# Antibody variants against a Prevotella DUF3791 protein

The target is a DUF3791 domain-containing protein from Prevotella: MSIQEQDKQFMIECLTKDLVMMLMEDYGYSMEKALSIVYNSHTYEKLENEKTGLYYQSAEYAYDFLNQELNQCVK

The starting antibody Fv, with its heavy (H:) and light (L:) chains each numbered sequentially: VH: QVQLVQSGAEVKKPGSSVKVSCKASGYDFDKLVLSWVRQAPGQGLEWIGGIILRHNLLNYNAKFQGRVTITVDKSTTTAYMELSSLRSEDTAVYFCARRYLTDSGKLEIVWGQGTTVTVSS VL: DIQMTQSPSSLSASVGDRVTITCKASQSILYQSAWYQQKPGKAPKFLIYAADDLVSGVPDRFSGSGSGTDFTLTISSLQPEDFATYFCQQLGITYWTFGQGTKLEIK

Co-folded model of the target and the binder:
């Protein structure tokens, strides 16, 4: 795994942790359920897709996408 | 502690509008996450729409989109649902319901007492 | 659009019985299910969220299970106060879809 791939994975892991914590704090999900929600989300698919560049964005920016998805405001 | 108090019953003619209020108290209003639900006599629960105030997100049931408007007045900590072009099938009890977290971090949903809207000629 | 389908639509049972109500979502809702109890003339009472998380103050004879599309509410030993209509729900943040309800009647 290249240094760039290691940096990408670290950024995705940090954002994932942030999204999980934000769901728990805002909506009362347990850690296990918040993890499942994030990993099964379209937002997470975009985080892992190198072409989107979403993993370079702030946690709040990614969280806005997740909120819209969970509230069915964006597809 | 956390409460939603709704406006009183309304009798309306077809083609008119109704605006139901929902006064929230006992929790940080800036964190308002609120849905509107109705129940026709002898029927189940039907979601109308909702608001996430912190993110300025409104979401409406497509059945009602175009006839329903949800608004909030922060100065009075009150949410409103306005339904226009009323029909007899809009006769129902209208509820507001708030999603919030207890001090222990557990999810609660508190419901208003309901507002009966009767649409008749 | 998500549809929530409950089974059965009505049920007769006796005090002390174990009761199971099922709910099927038309597409995966992950763990985003909830259950409510409603008595005539009252607002719904929140029982269970996230498939199996019991709401504070709800008796532990109530339990939930499931994920994805299939969800179950169980009452382990029915009490007189449990006769009511029960609704399953897709509980998004504000986007909510309710099942048609299951009326639980005394036998």

All structures and outcomes here are computed rather than measured, so every statement about binding is a prediction drawn from a modeled interface.

## The heavy chain beside target Tyr27 and Asn71

Round 1 tries H:R99K in CDR-H3, where H:Arg99 rests against target Tyr27 and hydrogen-bonds to its backbone. The predicted effect is negative, so the starting design remains the template, the best design so far on which each replacement is made. The variant has no reliable pose to inspect, but keeping the positive charge is apparently not enough.

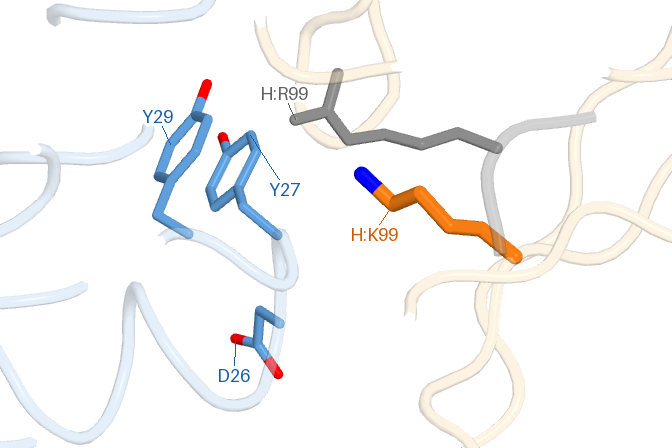
H:R99K near target Asp26, Tyr27 and Tyr29, with the old side chain in gray, the new one in orange and target residues in blue. The close-ups each come from a single predicted structure, whose polar contacts are dashed; the text follows the consensus of the predictions, so the two can differ.

In round 2, H:L107F changes a CDR-H3 leucine that only grazes target Tyr27. The replacement is predicted to destabilize the complex and is dropped. Its placement is uncertain, though a rigid aromatic ring may need more room than this spot offers.

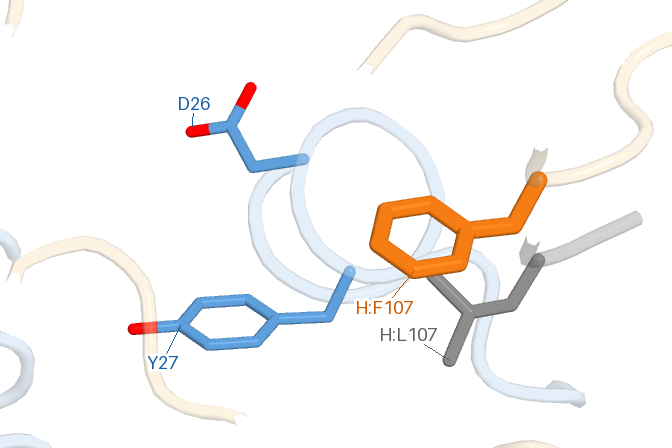
H:L107F beside target Asp26 and Tyr27.

Round 3 makes H:N59D in CDR-H2, where H:Asn59 hydrogen-bonds to the backbone of target Asn71. Predicted binding is about the same, and the template stays. The aspartate holds no lasting contact, and the antibody shifts. CDR-H2 loses packing against target Tyr63, Asn67 and Asn71, while H:Arg99 and L:Gln32 gain hydrogen bonds to the target backbone and L:Tyr31 reaches target Ile37. These changes may offset one another.

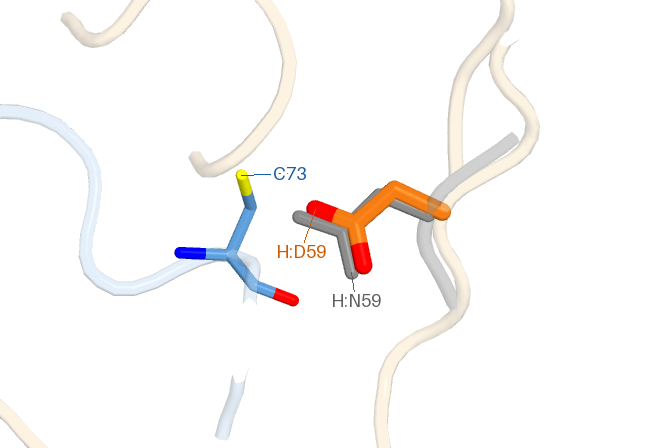
H:N59D near target Cys73, with the old binder laid onto the new pose.

Round 4 tests H:L101V, at a CDR-H3 leucine lying across the target from Glu25 to Gly28, where a helix ends. The result is a predicted gain, and this variant becomes the template. Valine touches only target Tyr27 and Gly28. Elsewhere, L:Leu30 leaves target Ile37, and L:Tyr95 loses its backbone hydrogen bond to target Asn71. A compact side chain may suit the helix end, but the contacts do not explain the gain.

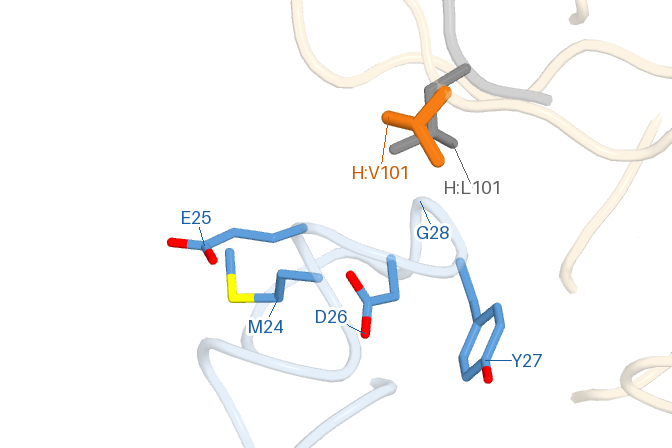
H:L101V against the target stretch from Met24 to Gly28.

## CDR-H2, CDR-H3 and the neighboring CDR-L1

Round 5 combines H:H55N + L:Q32Y. In CDR-H2, H:His55 leans on target Tyr63 and Asn67, while L:Gln32 in CDR-L1 brushes target Tyr29, Ile37 and Leu70. The predicted effect is strongly negative, and neither replacement is kept. No dependable pose emerges. Losing the histidine ring or crowding the light chain with tyrosine could each be responsible.

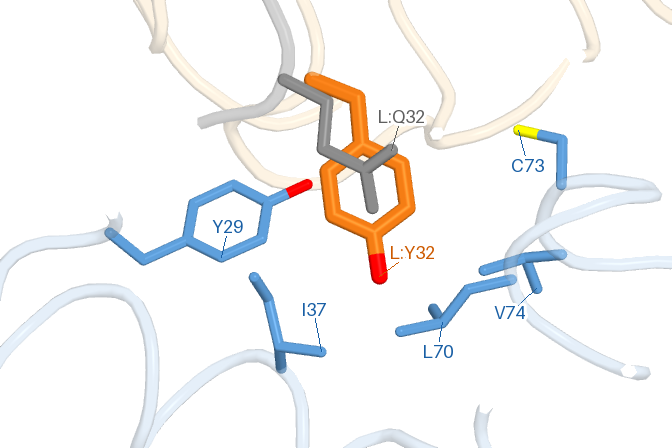
L:Q32Y among target Tyr29, Ile37, Leu70, Cys73 and Val74.

Round 6 pairs H:H55F + H:V101Y, changing the same histidine along with the valine on target Tyr27 and Gly28. A large predicted loss follows, leaving the template as it is. The model cannot place this variant with confidence. Tyrosine may be too bulky where valine outperforms leucine, although the phenylalanine, which lacks histidine's polar nitrogens, may share the blame.

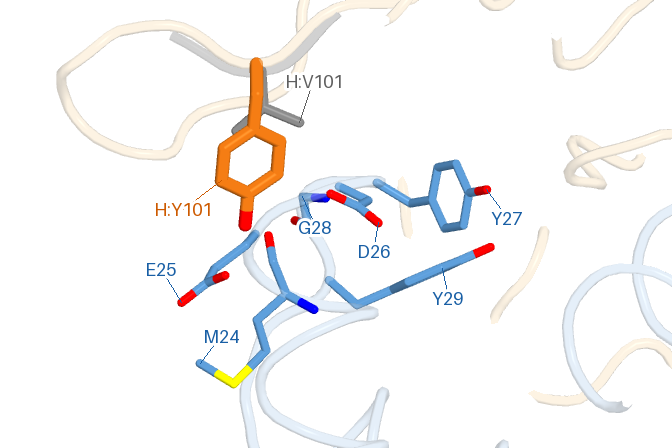
H:V101Y near target Met24 to Tyr29, with the variant laid onto the earlier design's pose.

In round 7, H:R99L replaces the arginine that packs against target Tyr27, bonds to its backbone and now also bonds to target Tyr29. The predicted effect is roughly neutral, so arginine stays. Leucine makes no persistent contact, and L:Tyr95 leaves target Cys73. In possible compensation, H:Val101 spreads onto target Glu25 and Asp26, and L:Leu30 regains target Ile37. Arginine's bonds therefore look dispensable here, and their loss alone is unlikely to explain the lysine result.

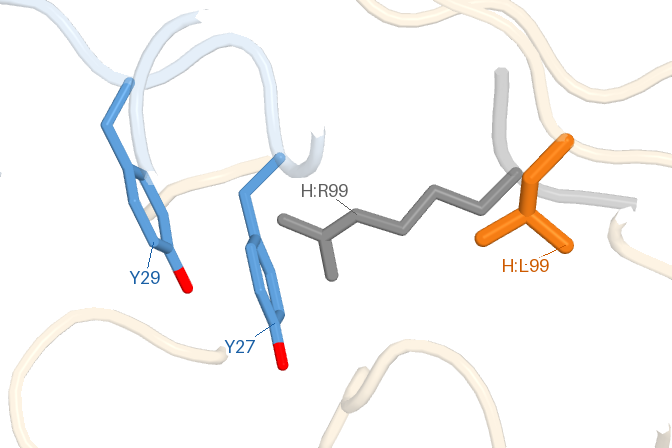
H:R99L beside target Tyr27 and Tyr29.

## The light chain around target Leu70 and Asn71

Round 8 introduces H:R54K + L:I93L. H:Arg54 in CDR-H2 has no stable target contact in this template, and L:Ile93 in CDR-L3 sits against target Tyr27 and Leu70. The pair is predicted to stabilize the complex, and both replacements enter the template.

H:Lys54 also lacks a steady partner, whereas L:Leu93 touches target Tyr27 and Asn71 and bonds to the latter through its own backbone. L:Leu30 picks up target Ile37, L:Tyr95 trades target Cys73 for Asn71, and L:Thr94 loses a hydrogen bond to that asparagine. Leucine branches farther from the backbone than isoleucine, which may help the loop settle, but this round cannot divide the credit.

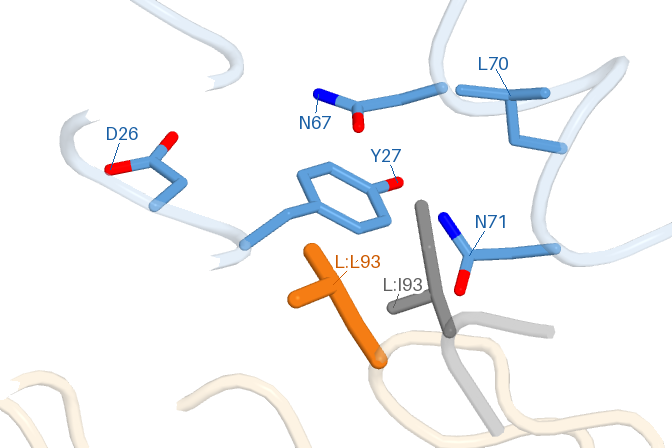
L:I93L among target Asp26, Tyr27, Asn67, Leu70 and Asn71.

Round 9 tries H:K54D + L:G92E. The lysine has no regular partner, and L:Gly92 in CDR-L3 just reaches target Leu70 and Asn71. The pair is predicted to destabilize the complex severely and is set aside. Without a trustworthy pose, the reasons are conjecture: aspartate might repel target Asp26, and glutamate might not fit in a space occupied by glycine.

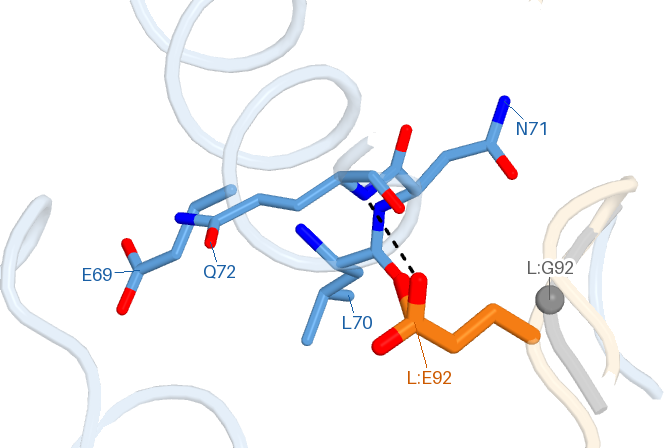
L:G92E next to target Glu69, Leu70, Asn71 and Gln72.

Round 10 makes L:Q32N + L:L93H. L:Gln32 now rests on target Leu70 and bonds to its backbone, while L:Leu93 spans target Tyr27 and Asn71. The predicted loss is large, and the template is unchanged. The new contacts cannot be read reliably. Asparagine may be too short to preserve glutamine's bond, and polar histidine may substitute poorly for leucine.

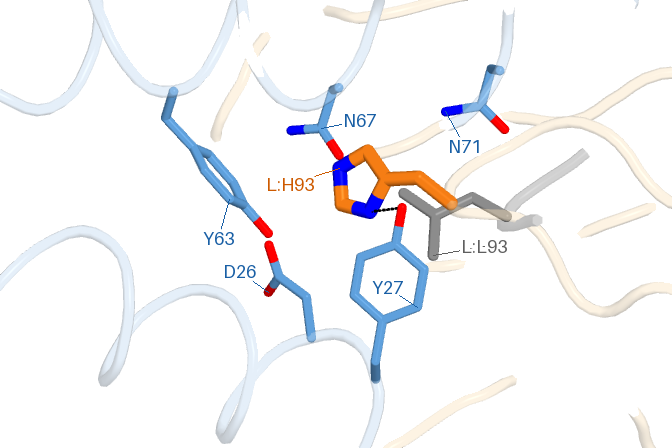
L:L93H among target Asp26, Tyr27, Tyr63, Asn67 and Asn71.

In round 11, L:L30F changes the CDR-L1 leucine that contacts target Ile37. The prediction hardly moves, and leucine is retained. Phenylalanine reaches target Asn40 and Leu70 as well as Ile37, while H:Arg99 stops packing against target Tyr27. There seems to be room for a ring here, but wider contact brings no net predicted benefit.

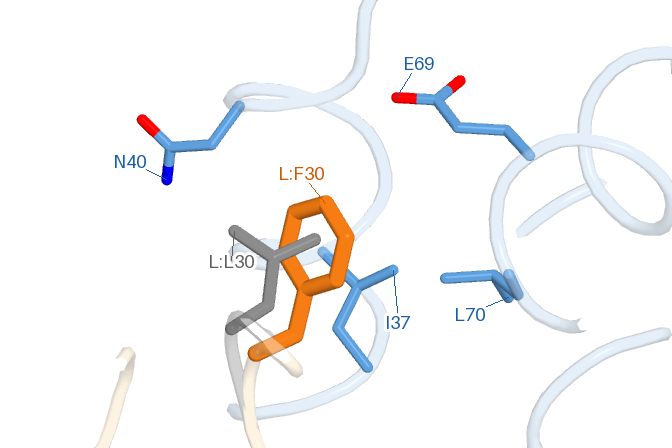
L:L30F beside target Ile37, Asn40, Glu69 and Leu70.

Round 12 tests H:V101L + L:L93A, changing the valine on target Tyr27 and Gly28 and the leucine on target Tyr27 and Asn71. The predicted effect is sharply negative, so both are discarded. H:Leu101 touches only target Glu25, and L:Ala93 keeps target Tyr27 but loses Asn71. Both may contribute, since one reverses the replacement from round 4 and the other removes most of a hydrophobic side chain.

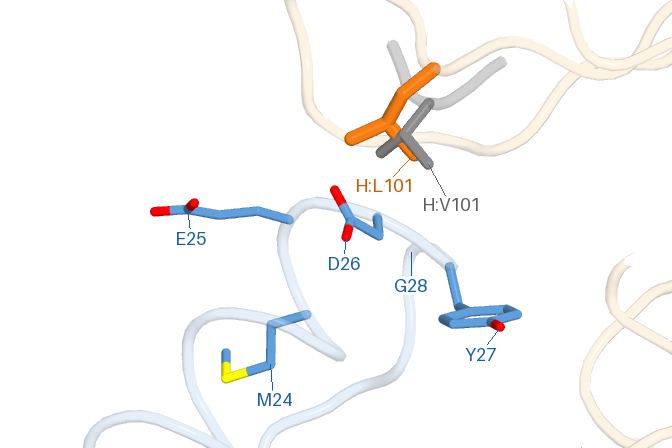
H:V101L against target Met24 to Gly28.

## The loops surrounding target Asp26 and Tyr27

Round 13 makes H:I52S, at a CDR-H2 isoleucine with no sustained target contact in the template. This brings a large predicted gain and is carried forward. Serine does not hold the target either, but nearby H:His55 now packs against target Asp26 and hydrogen-bonds to it. The effect is probably indirect, with a small polar residue letting the loop present its histidine more favorably.

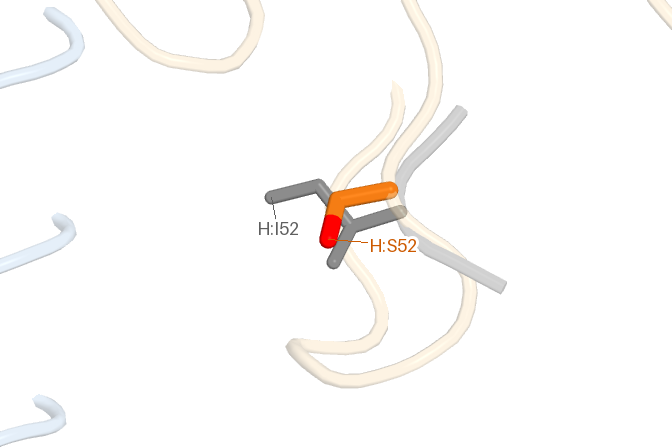
H:I52S, with no target residue close enough to be drawn.

Round 14 combines H:V101Y + L:Q32W. The valine now covers target Asp26, Tyr27 and Gly28, and the glutamine still packs and bonds at target Leu70. Together they are predicted to destabilize the complex greatly, and neither is adopted. No clear pose is found. Large aromatics may crowd both sites, as suspected in rounds 5 and 6, though none of these rounds tests one alone.

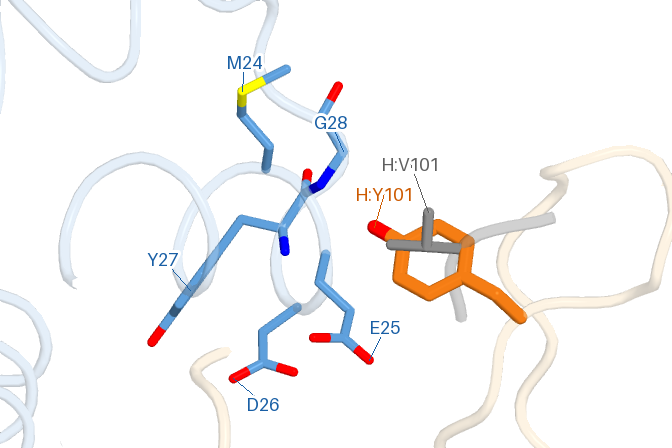
H:V101Y beside target Met24 to Gly28.

In round 15, L:L93V changes the leucine that lies against target Tyr27 and bonds through its backbone to target Asn71. The outcome is a large predicted loss, so leucine stays. Valine preserves both interactions, but L:Gln32 loses its packing against target Leu70, and the hydrogen bond from H:Arg99 moves from the backbone of target Tyr27 to that of Asp26. A shorter side chain, branched near the backbone like the original isoleucine, may disturb how neighboring loops sit.

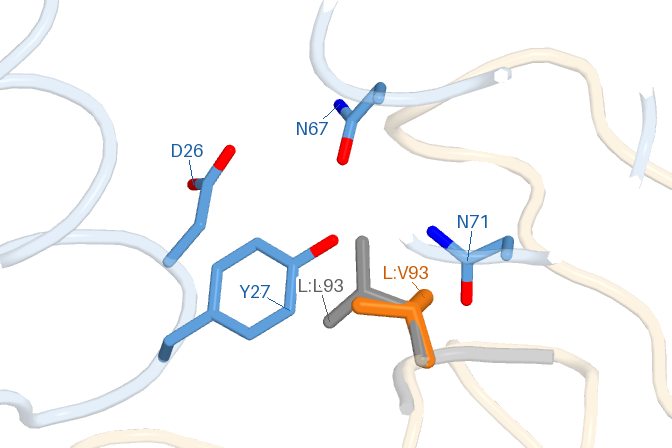
L:L93V among target Asp26, Tyr27, Asn67 and Asn71.

Round 16 tries H:L107A, at the leucine that skims target Tyr27. Predicted binding is essentially unchanged, and the template stands. Alanine lightly meets target Tyr27 and Gly28, and L:Tyr49 gains a hydrogen bond to the backbone of that glycine. Taken with round 2, this suggests that the position tolerates losing bulk better than gaining it.

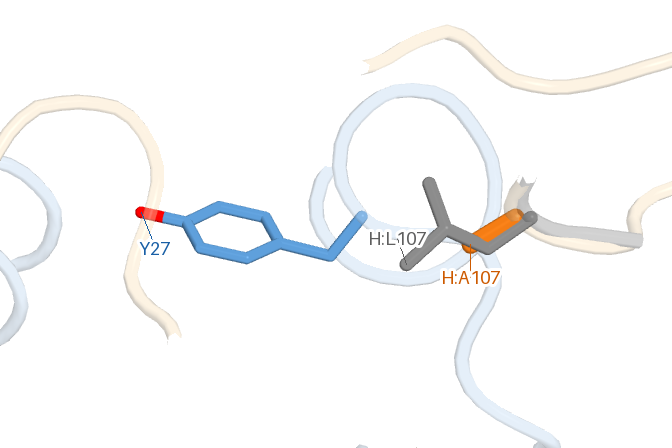
H:L107A beside target Tyr27.

Round 17 tests H:H55Y, at the histidine that packs and hydrogen-bonds with target Asp26. There is no clear predicted gain or loss, and histidine remains. Tyrosine keeps both interactions and also touches target Tyr63, suggesting that either polar ring can do this job.

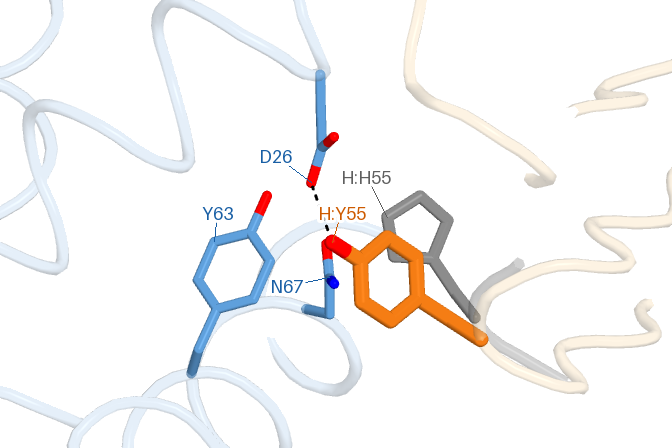
H:H55Y near target Asp26, Tyr63 and Asn67.

## The whole interface

The best design overall is the template from round 13, carrying H:I52S + H:R54K + H:L101V + L:I93L. It shows a large predicted gain over the start, and its interface is modeled with confidence.

Its sequence is: VH: QVQLVQSGAEVKKPGSSVKVSCKASGYDFDKLVLSWVRQAPGQGLEWIGGISLKHNLLNYNAKFQGRVTITVDKSTTTAYMELSSLRSEDTAVYFCARRYVTDSGKLEIVWGQGTTVTVSS VL: DIQMTQSPSSLSASVGDRVTITCKASQSILYQSAWYQQKPGKAPKFLIYAADDLVSGVPDRFSGSGSGTDFTLTISSLQPEDFATYFCQQLGLTYWTFGQGTKLEIK

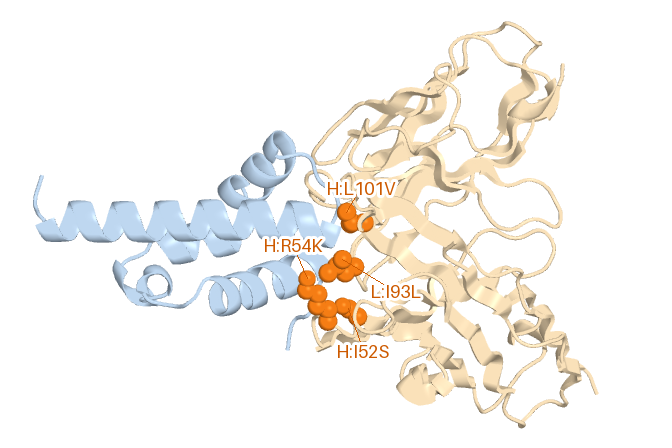
The final complex, with the target in pale blue, the binder in pale orange and side chains that differ from the start as orange spheres.

The predictions favor a binder that covers target Asp26 to Gly28 while also holding target Leu70 and Asn71. Compact H:Val101 suits the first patch, where H:Lys54 forms a salt bridge with target Asp26 in the final model. A hydrogen-bonding ring, histidine or tyrosine, fits at H:55, apparently helped by small H:Ser52. L:Leu93 links the two patches, and the amides of L:Gln32 and H:Asn59 bond to the backbone of the second. L:Asp52 and L:Asp53 pair with target Lys33, although no round tests their importance.

The predictions disfavor valine at L:93, lysine at H:99 and phenylalanine at H:107. With less certainty, because the evidence comes from paired replacements, they also argue against large aromatics at H:101 and L:32 and acidic residues at H:54 and L:92. Extra reach at L:30 or H:55 earns no clear predicted gain, so the favored binder has side chains sized to let its loops settle against the target.